# Substitutions in a minibinder against a DUF2188 domain-containing protein

The target is a DUF2188 domain-containing protein from Pseudomonadota.

Target sequence: MPTEQIGQYEIEYSGVQLADGKEWTAHVAIFGPSHNPMHRNSIFPEQRISVEHTYPSQQEAEAEGRRFAMEKVEEHGR

Starting minibinder sequence: TIPQEIENFKRAFAQNMRRVKKRKPGMSAKNFRKLVRAAAAKNVPRFHARMRQQHPHHQQPIPLSADEAADFALARL

Structure prediction before any mutation:
């Protein structure tokens, strides 16, 4: 699962292939700043996002996940 | 705590659905409600599985249904 550290946030994004073997779904989890290394601060629990769309490749599903997560982090960090 | 994590998930799911509505302003209310319920039916079991992993001593059912999550999101749109 691709992950990135954005400032004090950590984003996780992935593509999951549907049973038809052709379509992919985008998924995101976001973790915010945490002072406890034993406990991750989930600010956006893992879930499928952009649920009105499917994507033709894993790369495109991951790109949407990343775009969504970046937007969410910017909104949260304000 | 588990109640706080449930509230966090419900709010995050509602935000997720609000963004879908913004991307699809022409979607009928009927079709949007169907999409929200379908999304909850897939995302809530994933949340339950994660809660069991993160709280191994909590043996009681996680008190959040897919319909409750969908209703919460629809009420905020």
């Amino acid at each position: 699962m691709p992950t990135e550290q954005i400032g004090q946030y950590e984003i996780e994004y992935s593509g999951v292939q549907l049973a038809d073997g052709k379509e992919w779904t985008a998924h995101v989890a976001i973790f915010g700043p945490s002072h406890n290394p034993m406990h991750r601060n989930s600010i956006f629990p893992e879930q499928r996002i952009s649920v009105e769309h499917t994507y033709p490749s894993q790369q495109e599903a991951e790109a949407e996940g990343r775009r969504f997560a970046m937007e969410k982090v910017e909104e949260h960090g304000r | 705590t588990i109640p706080q994590e449930i509230e966090n998930f419900k709010r995050a799911f509602a935000q997720n659905m609000r963004r879908v509505k913004k991307r699809k302003p022409g979607m009928s209310a009927k079709n949007f409600r169907k999409l929200v319920r379908a999304a909850a039916a897939k995302n809530v079991p994933r949340f339950h599985a994660r809660m069991r992993q993160q709280h191994p001593h909590h043996q009681q059912p996680i008190p959040l249904s897919a319909d409750e999550a969908a209703d919460f999101a629809l009420a905020r749109l």

All structures and effects on binding described here come from computation, not from experiment.

## Polar contacts along the target loop

Step 1 makes the substitution N16L in binder helix 1, where N16 hydrogen-bonds to target Q47 and the backbone of target R48, and rests against target I49. Predicted affinity falls far below that of the starting design, and the variant has no reliably modelled binding position. Leucine is close to asparagine in size, but its side chain cannot form hydrogen bonds, which suggests that the amide is what matters here.

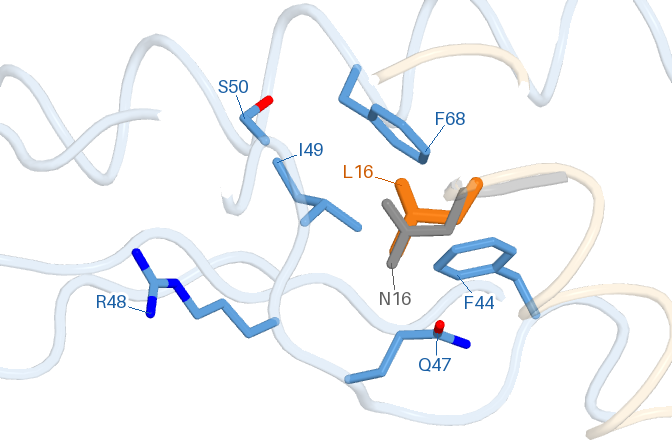
N16L is overlaid on the earlier design's pose near target Q47, R48 and I49, with the old side chain in gray, the new one in orange and target residues in blue. The close-ups each come from a single predicted structure, whose polar contacts are dashed; the text counts only contacts that most of the models share.

Step 2, R46D, reverses the charge of a helix 2 arginine that forms a salt bridge with target E46. Predicted affinity is essentially unchanged, and the starting design is retained. Binder D46 makes no lasting contact with the target, so this salt bridge appears dispensable, perhaps because binder R50 also pairs with target E46.

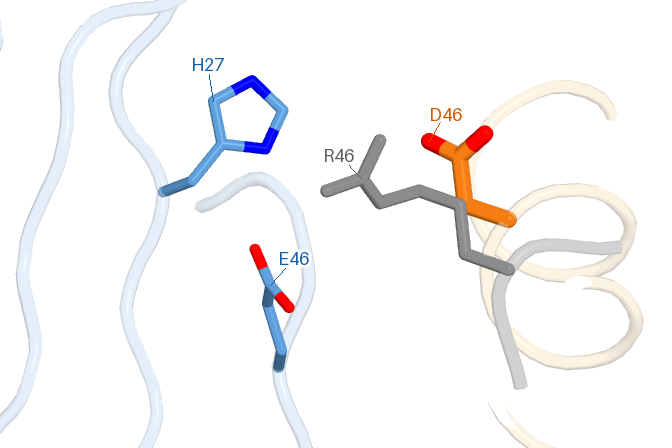
R46D is shown with target H27 and E46.

## Side chains around target F44, V51 and E52

In step 3, M17D replaces a helix 1 methionine that lies against target V51. The result is a steep fall in predicted affinity, with no dependable pose for the complex. Aspartate is shorter and charged, so it probably gives up the nonpolar contact and is costly to bury beside a valine.

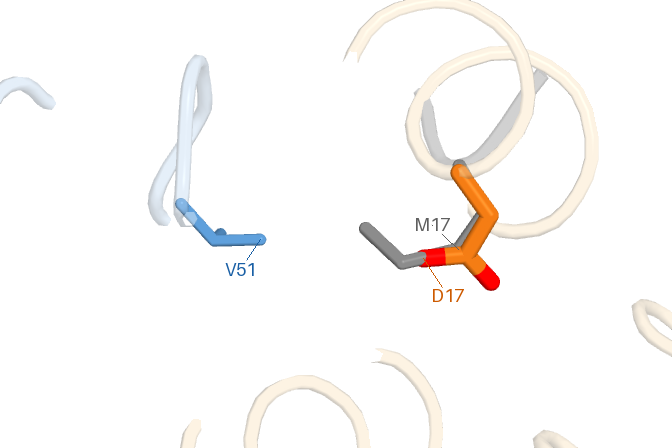
M17D is superimposed on the earlier pose beside target V51.

Binder A12, also in helix 1, sits against the ring of target F44, and step 4 changes it with A12D. Predicted affinity drops sharply, and the binder's placement becomes uncertain. A likely reason is that alanine allows a close approach to the ring, leaving little room for a larger side chain, particularly one that needs water around its charge.

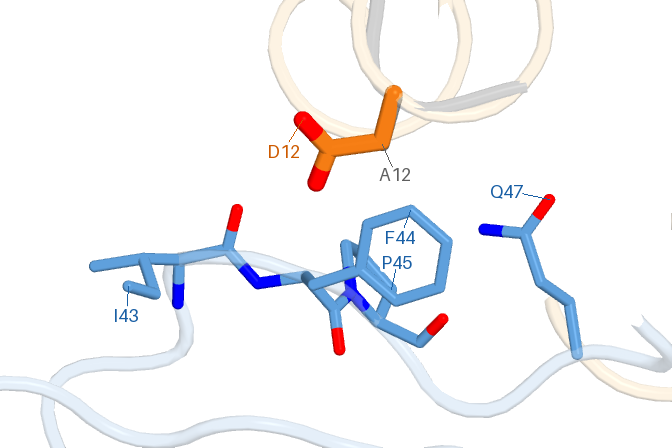
A12D is laid onto the earlier pose with target I43, F44, P45 and Q47.

Step 5 combines two helix 1 substitutions, V20K/R23H. Binder V20 touches target E52, while binder R23 lies against target S50 and forms a salt bridge with E52, close to the positive charge of target R67. Together they lower predicted affinity by a wide margin, and no trustworthy pose emerges. Histidine may be too short and too weakly charged to keep the salt bridge, and lysine may fit poorly in place of valine, but the two effects cannot be separated.

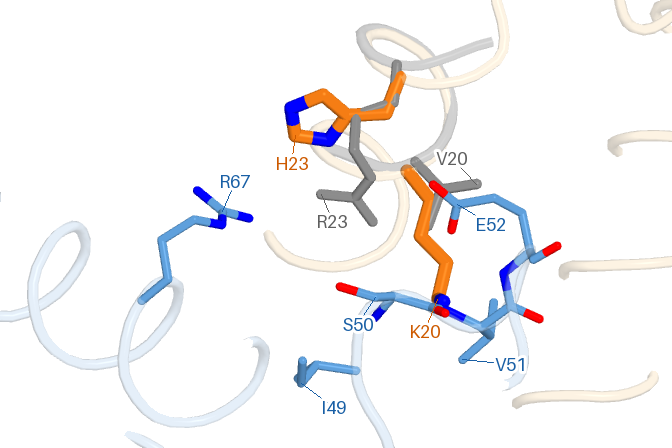
V20K/R23H is overlaid on the earlier pose near target S50, E52 and R67.

Step 6, L35G, removes a helix 2 side chain that contacts target V51 and E52. Predicted affinity falls heavily, leaving the binding position unresolved. Glycine offers no nonpolar surface to cover the valine and also tends to destabilize helices, and either could explain the loss.

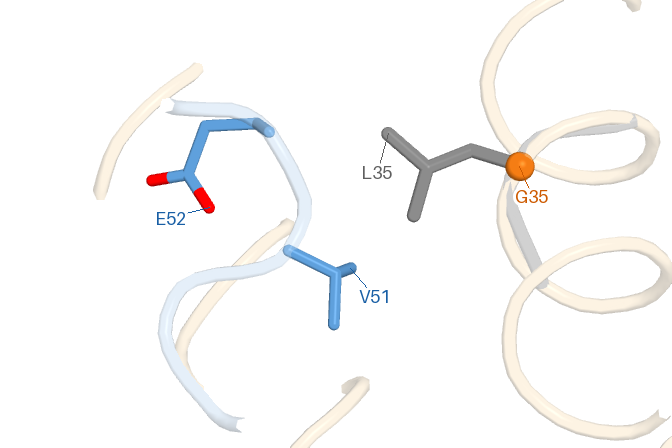
L35G is placed on the earlier pose beside target V51 and E52.

The same leucine changes in step 7, F13G/L35E, along with a helix 1 phenylalanine that only grazes target Q47. There is again a large fall in predicted affinity and no reliable pose. Glutamate at binder position 35 would bring a negative charge up to nonpolar target V51 and acidic target E52. Losing the F13 ring could also weaken the binder's own fold, so the result cannot be assigned to either substitution.

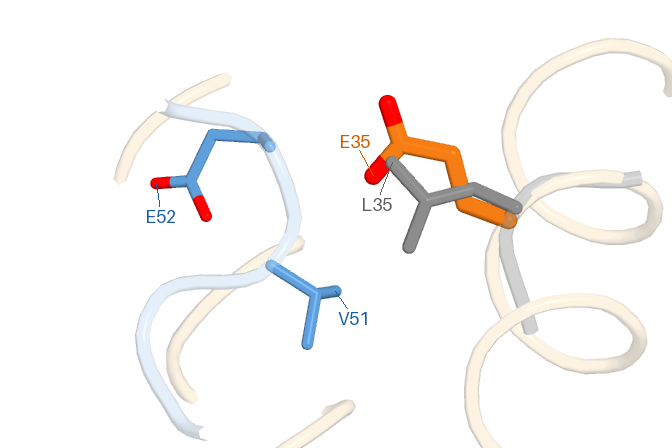
L35E is superimposed on the earlier pose with target V51 and E52.

Step 8, F9L/L35W, shrinks the helix 1 residue that rests on target P45 and enlarges the one facing target V51 and E52. Predicted affinity ends up far below that of the starting design, which is still the best design so far. The variant cannot be placed with confidence. Tryptophan may crowd the site, and leucine may cover the proline less well than phenylalanine does. All three variants at position 35 are consistent with a need for a medium-sized nonpolar residue, although only L35G tests the position alone.

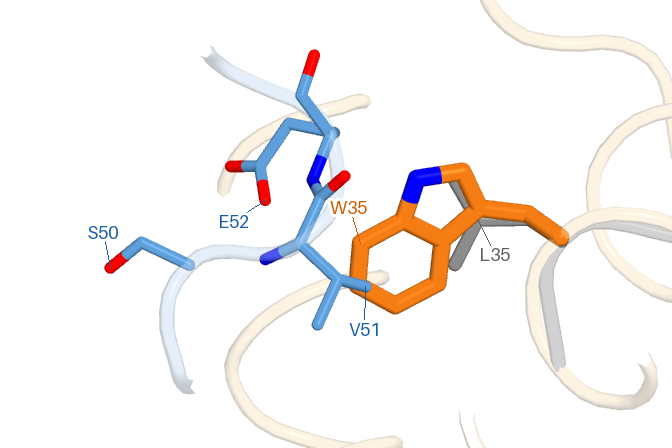
L35W is laid onto the earlier pose near target S50, V51 and E52.

## Positions facing target R48, F44 and K72

Step 9 introduces K42E in helix 2, where the lysine has no consistent contact with the target. Predicted affinity rises, and this variant becomes the best design so far. Binder E42 lies against target R48 and forms a salt bridge with it. The gain could come from this new pairing, from removing a positive charge near the arginine, or from both.

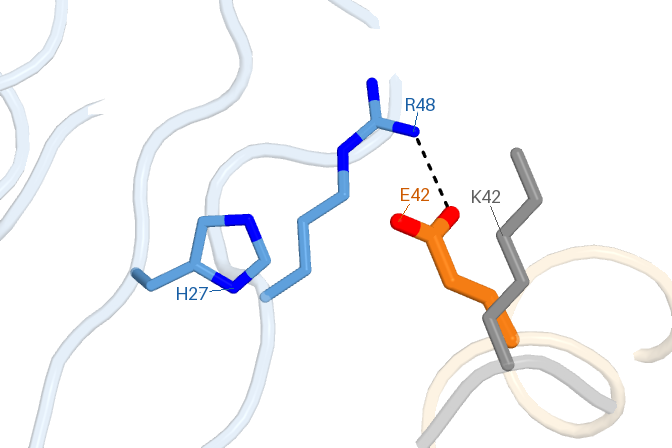
K42E is shown with target H27 and R48.

With K42E in place, step 10 makes A12V at the alanine that contacts target F44. This brings a large drop in predicted affinity, and no well-defined complex is obtained. Because nonpolar valine fares badly just as aspartate does, charge alone is unlikely to be the problem. The position seems to need a very small side chain, and alanine's strong preference for helices may also help.

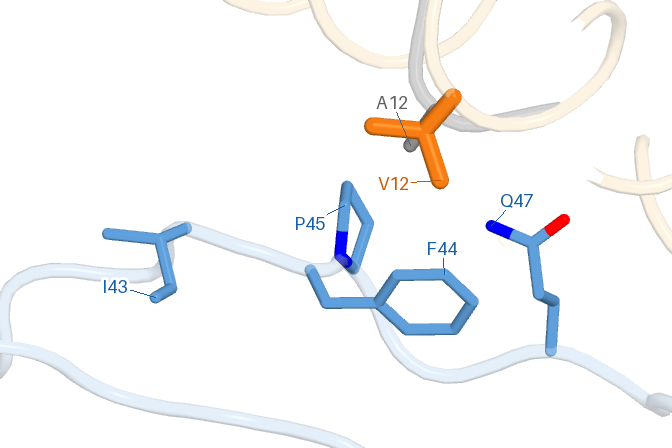
A12V appears beside target I43, F44, P45 and Q47.

Step 11, Q15D, replaces a helix 1 glutamine that hydrogen-bonds to target K72. Predicted affinity goes up, and the substitution is carried forward with K42E. Binder D15 now forms a salt bridge with the same lysine, which lies in a target helix. A full negative charge probably suits this partner better than a neutral amide does.

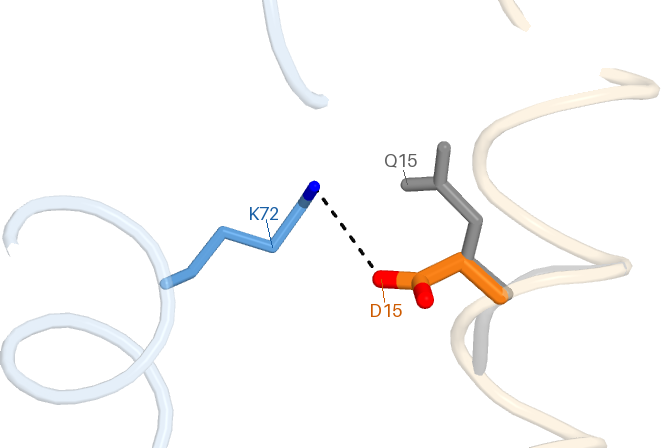
Q15D is shown with target K72.

## The target loop from Q47 to E52

In step 12, A39Y puts an aromatic ring in place of a helix 2 alanine that touches target V51. Against the best design so far, predicted affinity falls steeply, and the binder has no convincing pose. Helix 2 probably passes too close to the target loop here to accommodate tyrosine.

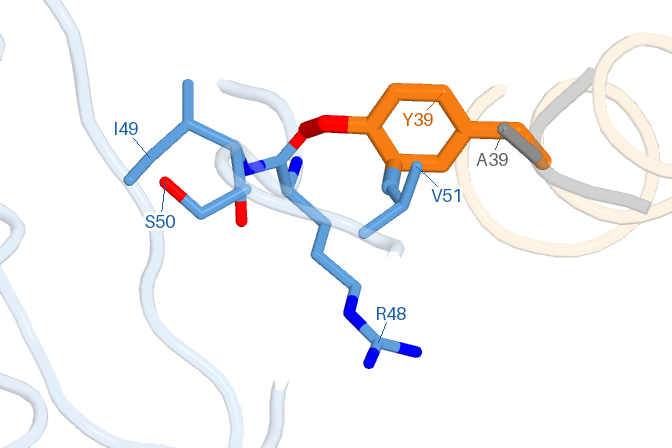
A39Y is shown near target R48, I49, S50 and V51.

Step 13 tests R23Y. In the best design so far, binder R23 rests against and hydrogen-bonds to target S50, and it pairs with target E52 despite the nearby positive charge of target R67. The fall in predicted affinity is large. Binder Y23 hydrogen-bonds to target E71 instead, and the contacts with S50 and E52 are gone. This suggests that arginine's reach and charge matter here, in keeping with the earlier variant containing R23H.

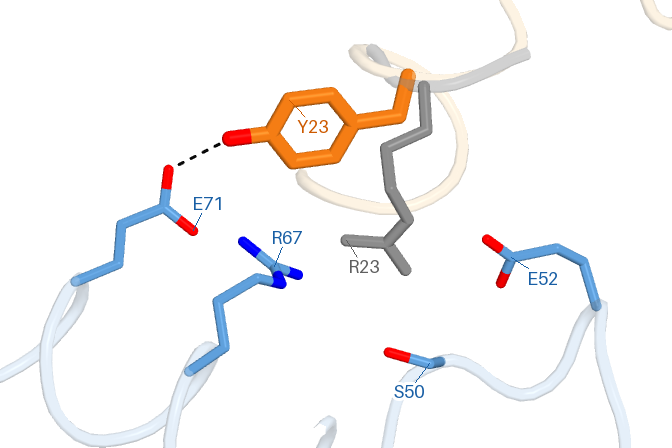
R23Y appears with target S50, E52, R67 and E71.

Step 14, N43Y, alters a helix 2 asparagine that lies against target Q47 and R48 and hydrogen-bonds to the R48 backbone. Predicted affinity drops a long way, with no secure placement of the binder, and the asparagine stays. Like binder N16, N43 brings a compact amide up to the target's main chain. Tyrosine is probably too long and bulky to reproduce that geometry.

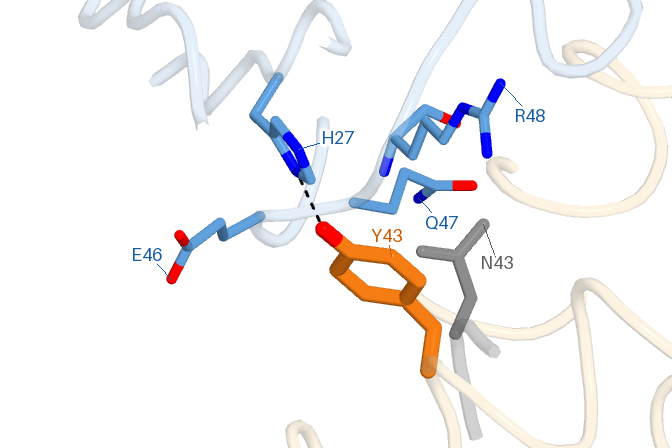
N43Y is shown with target H27, E46, Q47 and R48.

## The interface margins and their surroundings

Step 15 makes F32M at a helix 2 position with no persistent target contact. Predicted affinity rises, so F32M joins Q15D/K42E in the best design so far. Methionine makes no persistent contact either, and the contacts therefore do not explain the gain. A change in the binder's internal packing is one possibility.

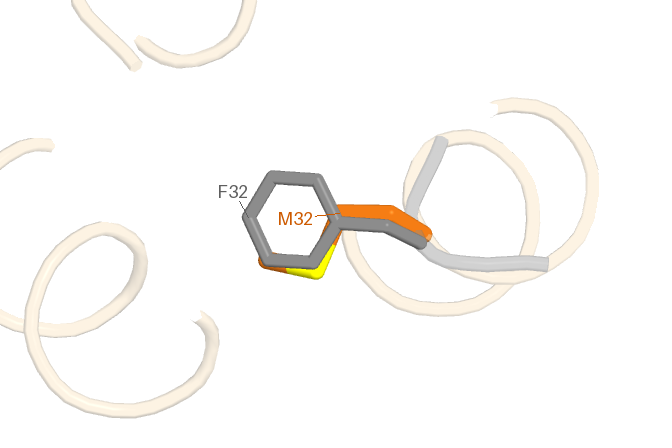
F32M is shown with no target residue close enough to be drawn.

Step 16, E42Q, neutralizes the binder glutamate that lies against target R48 and forms a salt bridge with it. Predicted affinity holds about level, and E42 is kept. Binder Q42 hydrogen-bonds to the same arginine. Since glutamine serves about as well as glutamate, the earlier gain from K42E probably reflects removal of the lysine's charge or the arrival of a polar partner for R48, without requiring a salt bridge.

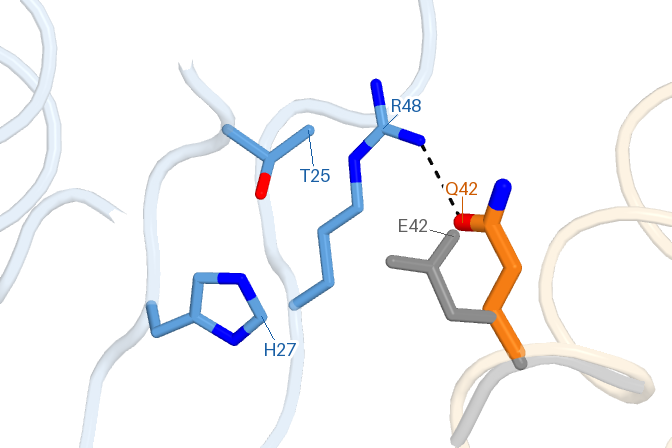
E42Q appears beside target T25, H27 and R48.

In step 17, D15S removes the charge from the binder residue paired with target K72. Predicted affinity falls, and D15 is retained. Binder S15 still hydrogen-bonds to the lysine, as the original glutamine does. Both neutral residues trail aspartate, which suggests that, unlike at position 42, the negative charge itself contributes.

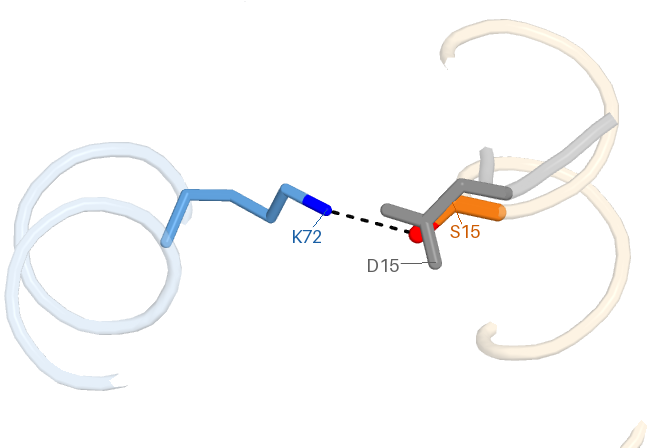
D15S is shown with target K72.

Step 18 pairs T1S/R19S. Binder T1, at the N terminus, has no stable contact with the target. Binder R19, in helix 1, lies against target F68 and the like-charged K72, and forms salt bridges with target E71 and E75. Predicted affinity rises, and both substitutions are kept.

Binder S1 likewise has no stable target contact, while S19 gives up both salt bridges and hydrogen-bonds to target K72. Binder D15 now also rests against K72, though it comes near the negative charge of target E75, and binder E42 loses its close packing with target R48 but keeps the salt bridge. Relieving repulsion and crowding around K72 may outweigh the lost pairings, but neither substitution is tested alone.

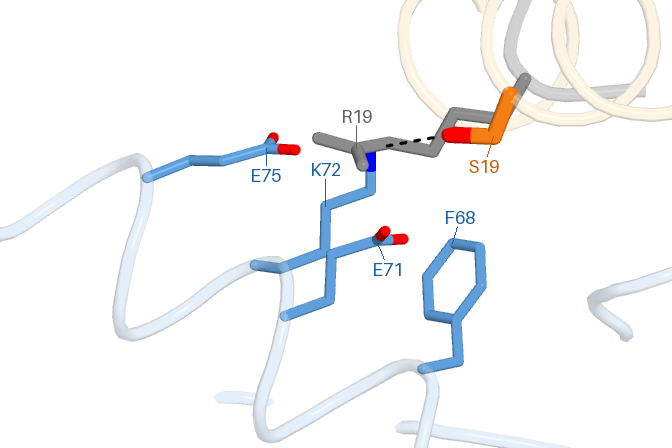
R19S is shown with target F68, E71, K72 and E75.

## The interface as a whole

The best design overall carries T1S/Q15D/R19S/F32M/K42E. Its predicted affinity is far higher than that of the starting design, and its interface is modelled with confidence.

Final minibinder sequence: SIPQEIENFKRAFADNMRSVKKRKPGMSAKNMRKLVRAAAAENVPRFHARMRQQHPHHQQPIPLSADEAADFALARL

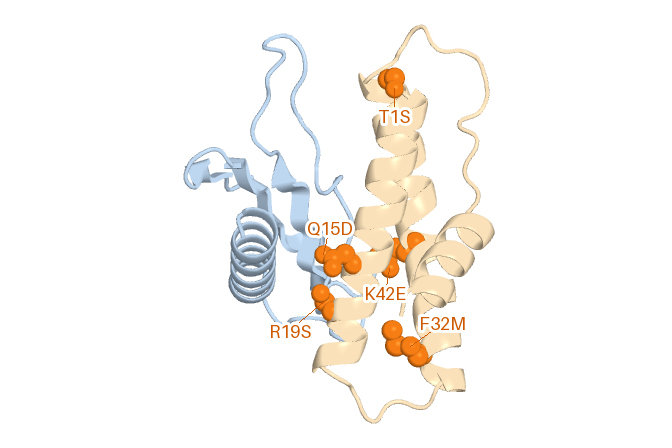
The whole final complex is shown with the target in pale blue, the binder in pale orange and the side chains that differ from the start as orange spheres.

The predictions favor a binder whose helices fit closely along the target loop from S42 to E52. Asparagines at binder positions 16 and 43 hydrogen-bond to the backbone of target R48. Alanines at 12 and 39 allow a close approach to target F44 and V51, and nonpolar M17 and L35 add further cover for V51. Arginine at 23 reaches target S50 and E52. Binder F9 and V20 also contact the loop, although their individual importance is unresolved.

Around this core, the predictions favor aspartate at binder position 15 opposite target K72, and glutamate or glutamine over lysine at 42 opposite target R48. They also favor methionine at 32, for reasons the contacts do not reveal, and serine at 19 when it accompanies T1S. Position 46 tolerates the loss of its salt bridge. The changes they argue against are added bulk at 12 or 39, loss of the amides at 16 or 43, an acidic residue at 17, removal of the side chain at 35, and loss of the charges at 15 or 23.